The target is a bacterial ketosteroid isomerase, an enzyme that shifts a double bond within steroids. Its binding site combines helices bearing hydrophobic and charged side chains with a stretch of strand and loop. The binder is a 65-residue minibinder with a phenylalanine-rich opening loop and two helices. All structures and binding outcomes here come from prediction, not experiment.

Target sequence: MQENQQLIRNFYTAFQQRDHEGMITCYHPEVHFSDPAFGDLHGKRAMAMWHMLCERGKDLQVSFRDVVATQSSGQAHWEAVYTFSTGHKVHNKIDANFAFQDGLIVRHADQFDLWRWTRMALGIPGVLAGWTPMLQKKVRETAVSGLDKFIANHPEYQ

Starting binder, the initial running best: NKPFFGFGFFSDPEELKELLDILKEAKKEVVKIAKKLGVKNPEKFVSFLFSEEIDSLEEKLRKLQ

Predicted starting complex, target first:
């Protein structure tokens, strides 16, 4: 219980420092990660995604709170503040759920309001279209394509 | 999705092109909705609403090429 709460805190503390190796150390090799934009990522692909965010998050500010865990499951609330590629400021608010195996995170599910994110990141286009399945699918396709390009240049995730 | 969550990708033309594709797809979807709602001149109306964001990104892309 205390060890799993500390594991979650270690994960987000590493993220605050943009320390992707510290984050990855918290993950089980067979980890399953999911969120509204990337969908489902397994193993090295999930690890690569956090590395990419740490590397590209020049002005990223991460905060977290409400960390609770049992031997089998855990939760946290975390938030990210950054400037998106459009120049718009984003303040994303994420609820995370975890499962543990062998003292490591084996499942990590992030939930956030994707439409709210598009409103902040994309402006009027996000307000008008960000709720639609077609745009959300395009966002996912673009996110996954960007991740695959990152992996192509990082043999450790191949 | 974190690459699109504002992690400073303005200097990468490939990422800006993908962002423009997202905005253009959003525009097509809103035009479809506007047509179903009976908006007059739906393409012109929606293009006006989208113009600031698309023009800004196209200018950024031009400066990088």
């Amino acid at each position: 219980m205390q060890e799993n709460q500390q594991l979650i805190r270690n994960f987000y503390t590493a993220f605050q420092q943009r320390d992707h190796e510290g984050m990855i150390t918290c993950y089980h090799p067979e980890v399953h990660f999911s969120d509204p934009a990337f969908g489902d990522l397994h193993g090295k692909r999930a690890m690569a995604m956090w590395h990419m965010l740490c590397e590209r998050g020049k002005d990223l500010q991460v905060s977290f709170r409400d960390v609770v865990a049992t031997q089998s499951s855990g939760q946290a609330h975390w938030e990210a503040v950054y400037t998106f590629s459009t120049g718009h400021k984003v303040h994303n608010k994420i609820d995370a759920n975890f499962a543990f195996q062998d003292g490591l995170i084996v499942r990590h599910a992030d939930q956030f309001d994707l439409w709210r994110w598009t409103r902040m990141a994309l402006g009027i286009p996000g307000v008008l279209a960000g709720w639609t399945p077609m745009l959300q699918k395009k966002v996912r396709e673009t996110a996954v394509s960007g991740l695959d390009k990152f992996i192509a240049n990082h043999p450790e995730y191949q | 999705n974190k690459p699109f969550f504002g992690f400073g990708f303005f200097s990468d033309p490939e990422e800006l092109k993908e962002l423009l594709d997202i905005l253009k797809e959003a525009k097509k979807e809103v035009v479809k909705i506007a047509k179903k709602l009976g908006v007059k001149n739906p393409e012109k109306f929606v293009s006006f609403l989208f113009s600031e964001e698309i023009d800004s990104l196209e200018e950024k892309l031009r400066k990088l090429q």

Q: The first mutant changes binder asparagine 1 to leucine, alanine 26 to valine and phenylalanine 50 to valine. Asn1, in the loop, has no steady contact; the helical Ala26 and Phe50 touch target Leu135 and Pro125, respectively. True or false: these edits would cost predicted binding.

A: True, much predicted binding is lost. No reliable pose emerges. Val26 may crowd its spot or Val50 leave a gap, but the effects cannot be separated.

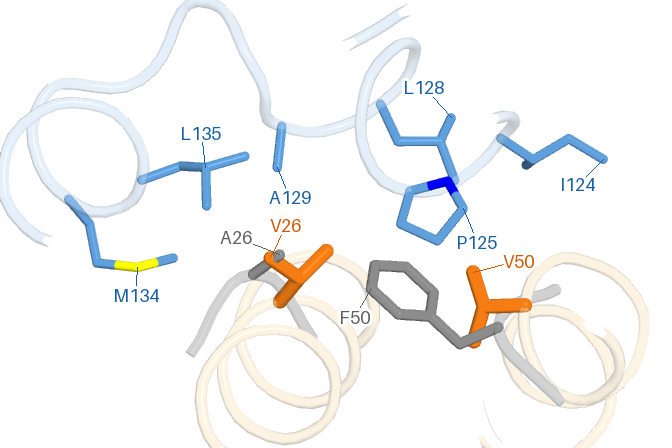
Alanine 26 to valine and phenylalanine 50 to valine near target Leu135 and Pro125, with old side chains gray, new ones orange and target residues blue. The close-ups each come from a single predicted structure, whose polar contacts are dashed; a bond that most other predictions lack is treated as absent in the text.

Q: Val30 in the binder's first helix touches target Leu128 and Ala129, while Glu53 in the second hydrogen-bonds to target His88 and rests against Pro125. True or false: valine 30 to isoleucine with glutamate 53 to aspartate would favor modelled binding.

A: False; modelled binding is strongly disfavored. The binder cannot be placed with confidence. Isoleucine may be too bulky, or aspartate too short to reach the histidine.

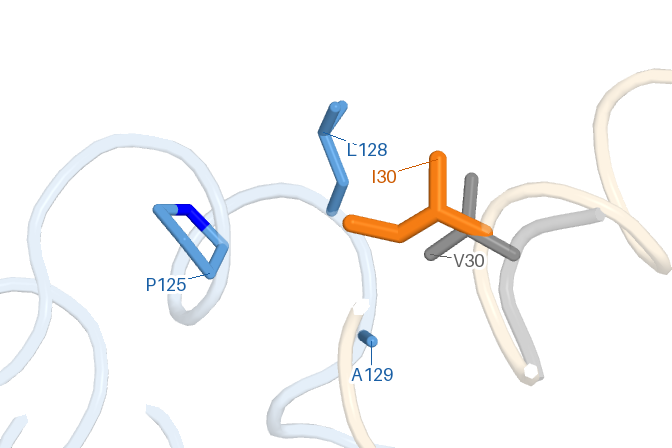
Valine 30 to isoleucine, beside target Pro125, Leu128 and Ala129.

Q: On the binder's helices, Glu29 touches target Thr132 and Met134, and Leu49 touches target Leu128. True or false: with glutamate 29 to tyrosine and leucine 49 to tyrosine, predicted binding falls below the running best's.

A: True, it is predicted to bind less well. Both tyrosines keep those partners, and Tyr49 adds target Ile124, but binder Leu23 and Ala26 lose target Pro125 and Leu135. The rings may prop the helices away.

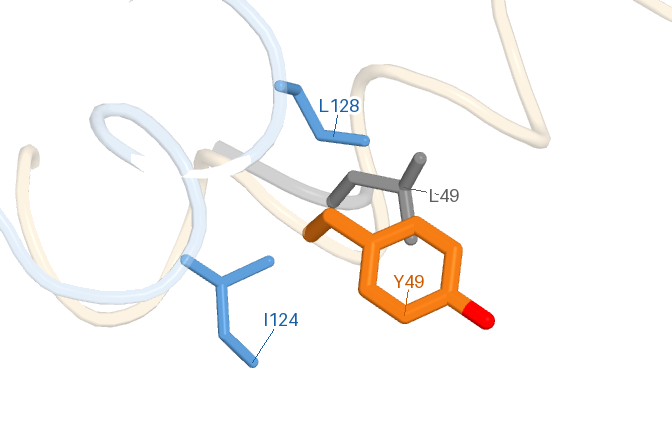
Leucine 49 to tyrosine, beside target Ile124 and Leu128.

Q: Binder Phe4, in the loop, grazes target Phe84, and Glu53 bonds to target His88. Does phenylalanine 4 to glycine with glutamate 53 to lysine give better predicted affinity?

A: No, far poorer predicted affinity, with no dependable pose. Lysine cannot accept glutamate's hydrogen bond, and glycine may loosen the loop; either could matter.

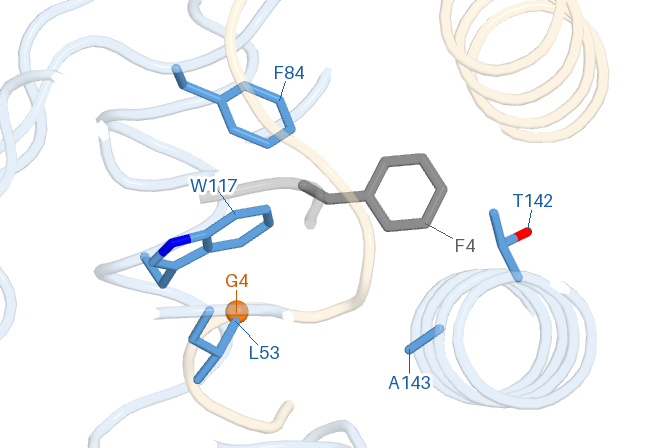
Phenylalanine 4 to glycine, laid onto the earlier pose near target Phe84 and Trp117.

Q: In the binder's first helix, Glu14 and Glu15 form salt bridges with target Lys149 and Arg56, respectively. Would you expect glutamate 14 to leucine with glutamate 15 to aspartate to push affinity up or down?

A: Neither direction, the model suggests. Both new residues only brush their partners, and binder Phe10 loses target Phe84 and Ser85. These bridges seem dispensable, perhaps because water competes for the charges.

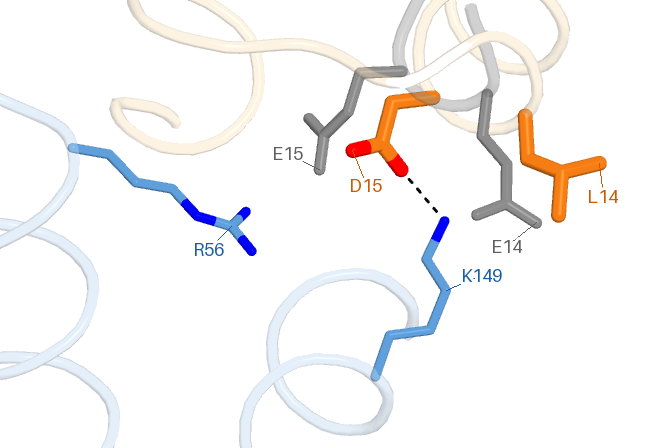
Glutamate 14 to leucine and glutamate 15 to aspartate, near target Lys149 and Arg56.

Q: In the binder's loop, Phe4 grazes target Phe84, and Phe9 grazes target Arg56 and Ser85. True or false: phenylalanine 4 to tyrosine with phenylalanine 9 to valine would cost predicted binding.

A: False; predicted binding is retained. Tyr4 lies against target Met52, Arg56 and Phe150, while Val9 touches target Thr83, which also gains a backbone hydrogen bond with binder Gly8. The loop apparently finds a comparable arrangement, and the running best stands.

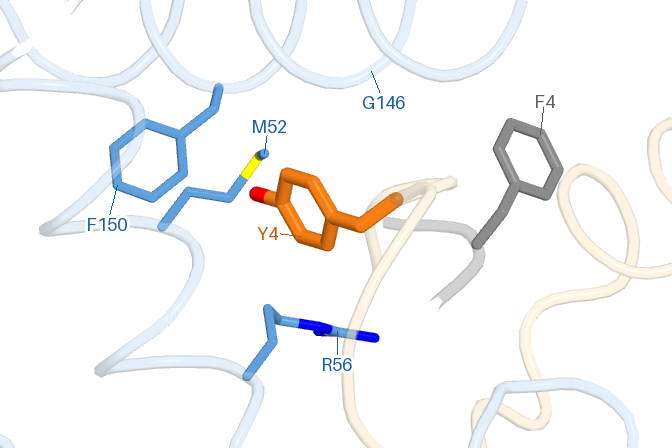
Phenylalanine 4 to tyrosine in the new pose, near target Met52, Arg56 and Phe150.

Q: Binder Glu53 contacts target His88 and Pro125. True or false: glutamate 53 to glutamine, alone, would favor computed binding.

A: False; computed binding is disfavored. Gln53 loses the histidine and scarcely meets Pro125. The pose shifts, and binder Leu19, Leu23 and Val30 each lose a hydrophobic partner, though others form. Since glutamine is similar in size, the carboxylate probably helps position the binder.

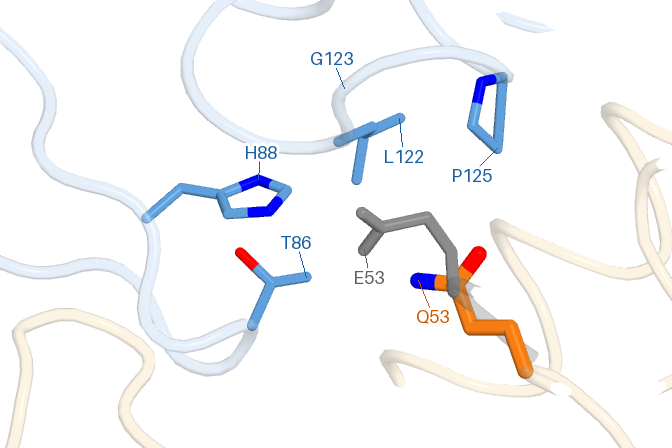
Glutamate 53 to glutamine, near target His88 and Pro125.

Q: Binder Phe4 lightly touches target Phe84. True or false: with only phenylalanine 4 to tyrosine, predicted binding falls below the running best's.

A: False; it is predicted to bind about as well. Tyr4 rests against target Arg56, apparently an even trade. The starting design remains the running best.

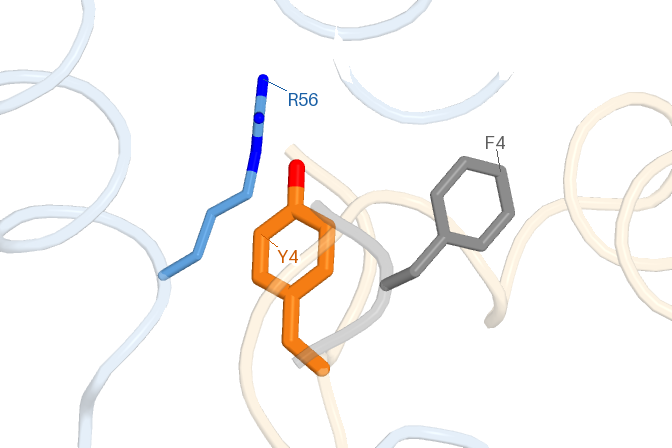
Phenylalanine 4 to tyrosine in the new pose, beside target Arg56.

Q: Lys60, in the binder's second helix, skims target Ser85, Thr86 and Gly87. Does lysine 60 to arginine give better predicted affinity?

A: Yes, better predicted affinity, and Arg60 is carried forward. It hydrogen-bonds to the backbone of target Ser85, and binder Asp21 now touches target Lys138. Arginine's longer reach and several donors likely suit this loop's carbonyls.

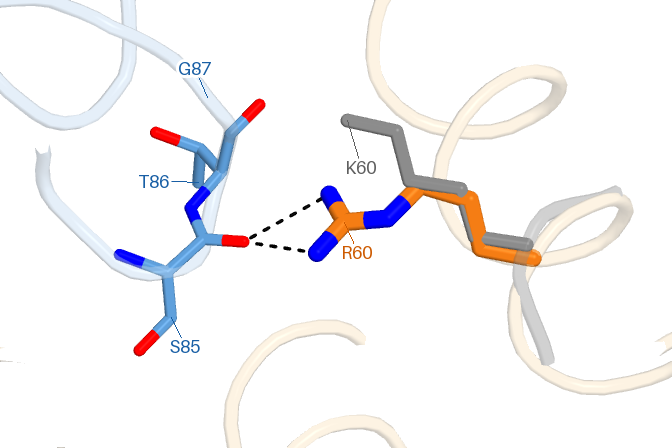
Lysine 60 to arginine, beside target Ser85, Thr86 and Gly87.

Q: The binder's loop residue Phe7 now sits against target Phe84, Trp117, Thr142 and Ala143; Glu53 holds target His88, and nearby Leu57 grazes target Thr86. Which way do phenylalanine 7 to methionine, glutamate 53 to threonine and leucine 57 to methionine push predicted affinity?

A: Sharply down, by prediction. The pose shifts. Met7 only skims target Leu53 and Tyr82, Thr53 trades the histidine for target Leu122's backbone, and Met57 meets target Thr86. Losing the buried ring, the carboxylate or both probably outweighs the new contacts.

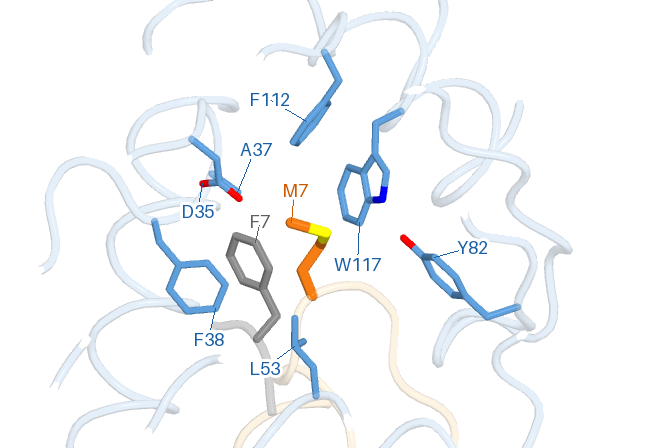
Phenylalanine 7 to methionine in the new pose, near target Leu53, Tyr82 and Trp117.

Q: In the running best's loop, Phe4 contacts target Leu53, Gly57, Leu60 and Tyr82, and Phe10 contacts target Ser85; the helical Glu25 brushes target Lys138. True or false: phenylalanine 4 to tyrosine, phenylalanine 10 to alanine and glutamate 25 to aspartate would cost predicted binding.

A: False; it gains predicted binding, and all three edits are kept. Tyr4 lies against target Met52, Arg56 and Gly146, Ala10 bonds backbone to backbone with target Ser85, and Asp25 forms a salt bridge with target Lys138. A smaller residue 10 may let the backbones approach, but no edit can claim the credit; Tyr4 alone was neutral earlier.

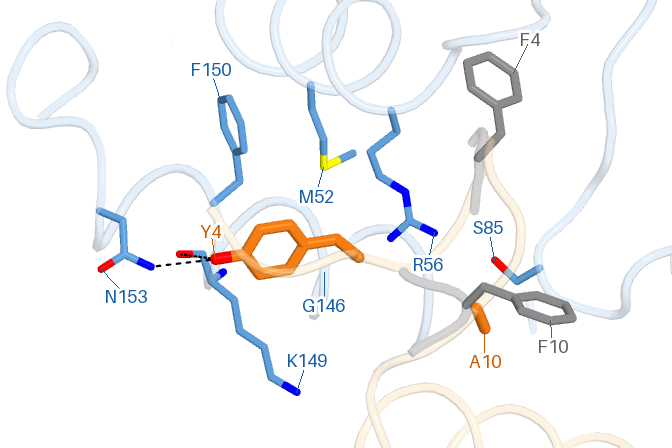
Phenylalanine 4 to tyrosine and phenylalanine 10 to alanine in the new pose, near target Met52, Arg56 and Ser85.

Q: On the binder's second helix, Phe50 covers target Pro125, and Arg60 bonds to the backbone of target Ser85 and Thr86. True or false: phenylalanine 50 to methionine with arginine 60 to asparagine would favor modelled binding.

A: False; modelled binding suffers badly. No trustworthy pose results. Asparagine is probably too short, and methionine lacks a flat face for the proline; either may be responsible.

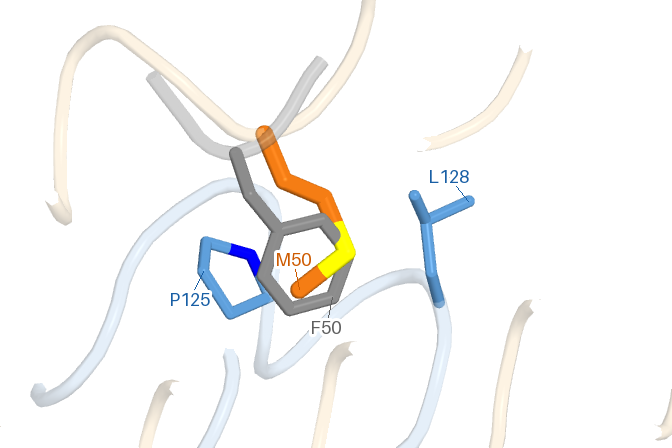
Phenylalanine 50 to methionine, beside target Pro125 and Leu128.

Q: Neither Pro3 in the binder's loop nor Ser56 in its second helix steadily touches the target. True or false: with proline 3 to serine and serine 56 to lysine, predicted binding falls below the running best's.

A: False; it is predicted to bind better, becoming the running best. Neither new residue makes steady contact, though binder Glu15 now touches target Ser85. The contacts do not really explain the gain.

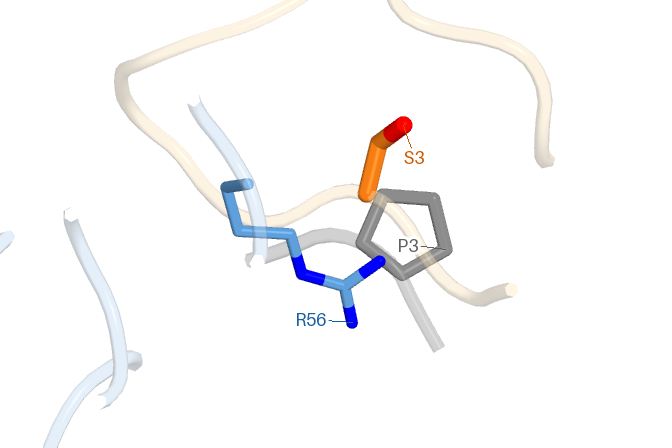
Proline 3 to serine, with target Arg56.

Q: Binder Phe9 touches target Gly87, Ile22 in the first helix touches target Lys138 and Thr142, and Glu53 bonds to target His88. Do phenylalanine 9 to methionine, isoleucine 22 to asparagine and glutamate 53 to glutamine give better predicted affinity?

A: No, much poorer predicted affinity, and no convincing pose. Gln53 was already unfavorable alone, and polar Asn22 may add a cost by weakening helix packing.

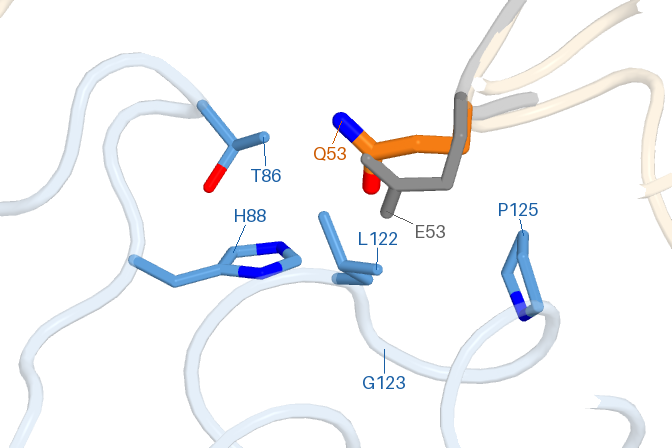
Glutamate 53 to glutamine, near target Thr86, His88 and Pro125.

Q: Along the binder's first helix, Ala26 meets target Leu135, and Val30 meets target Leu128 and Ala129. Would you expect alanine 26 to glycine with valine 30 to isoleucine to push affinity up or down?

A: Far down, in the model, and the pose becomes uncertain. Glycine may destabilize the helix, or isoleucine overfill a snug space.

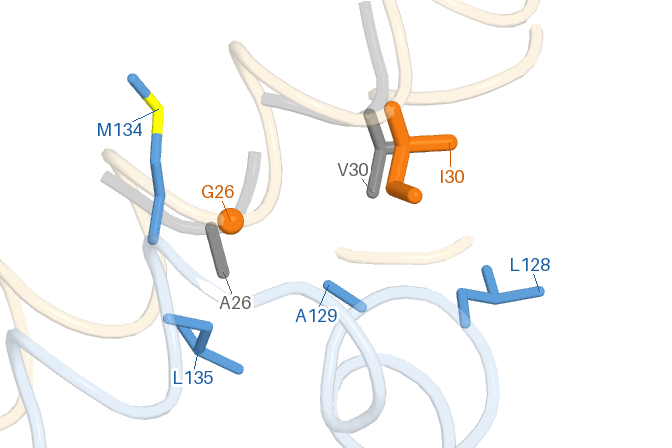
Alanine 26 to glycine and valine 30 to isoleucine, near target Leu128, Ala129 and Leu135.

Q: Ser11, in the binder's loop, has no steady target contact. True or false: serine 11 to glutamate would cost predicted binding.

A: False; predicted binding is retained. Glu11 also stays clear of the target, probably facing solvent, and is not kept.

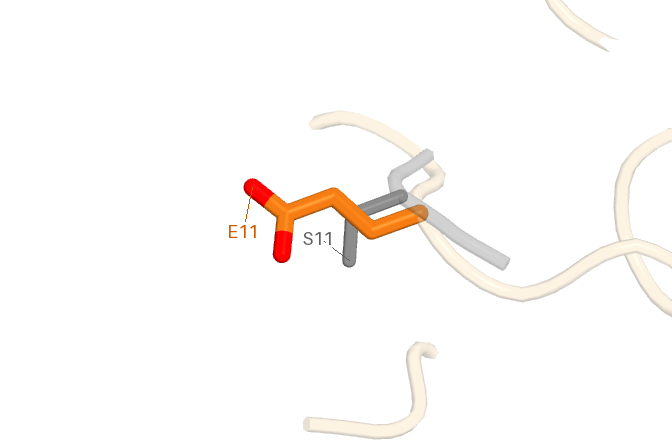
Serine 11 to glutamate, with no target residue close enough to draw.

The overall best carries proline 3 to serine, phenylalanine 4 to tyrosine, phenylalanine 10 to alanine, glutamate 25 to aspartate, serine 56 to lysine and lysine 60 to arginine. It has a confidently modelled interface and is predicted to bind far better than the start.

Final binder: NKSYFGFGFASDPEELKELLDILKDAKKEVVKIAKKLGVKNPEKFVSFLFSEEIDKLEERLRKLQ

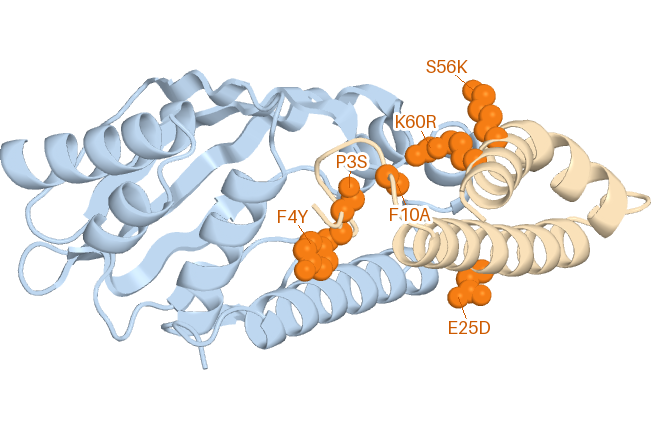
The final complex, with the target pale blue, the binder pale orange and changed side chains as orange spheres.

The predictions favor two polar anchors, each supported by a single edit: binder Glu53 facing target His88, and binder Arg60 reaching the target's Ser85 and Thr86 backbone. In the favored loop, binder Gly6, Gly8 and Ala10 make backbone bonds along target Thr83 to Ser85, while the aromatic Tyr4, Phe5 and Phe7 meet target Met52, Trp117 and Tyr82, respectively. Binder Asp25 and Glu18 offer acids to target Lys138 and Lys149.

On the helices, the predictions favor close hydrophobic packing from binder Leu19, Ile22, Leu23, Ala26, Val30, Leu49 and Phe50, chiefly against target Leu122 to Thr142. They argue against replacing binder Glu53 and, less certainly because those edits came in groups, against resizing positions 26 and 30, removing the rings at 7 and 50, shortening 60, or placing tyrosines at 29 and 49. Binder positions 11, 14 and 15 appear more tolerant.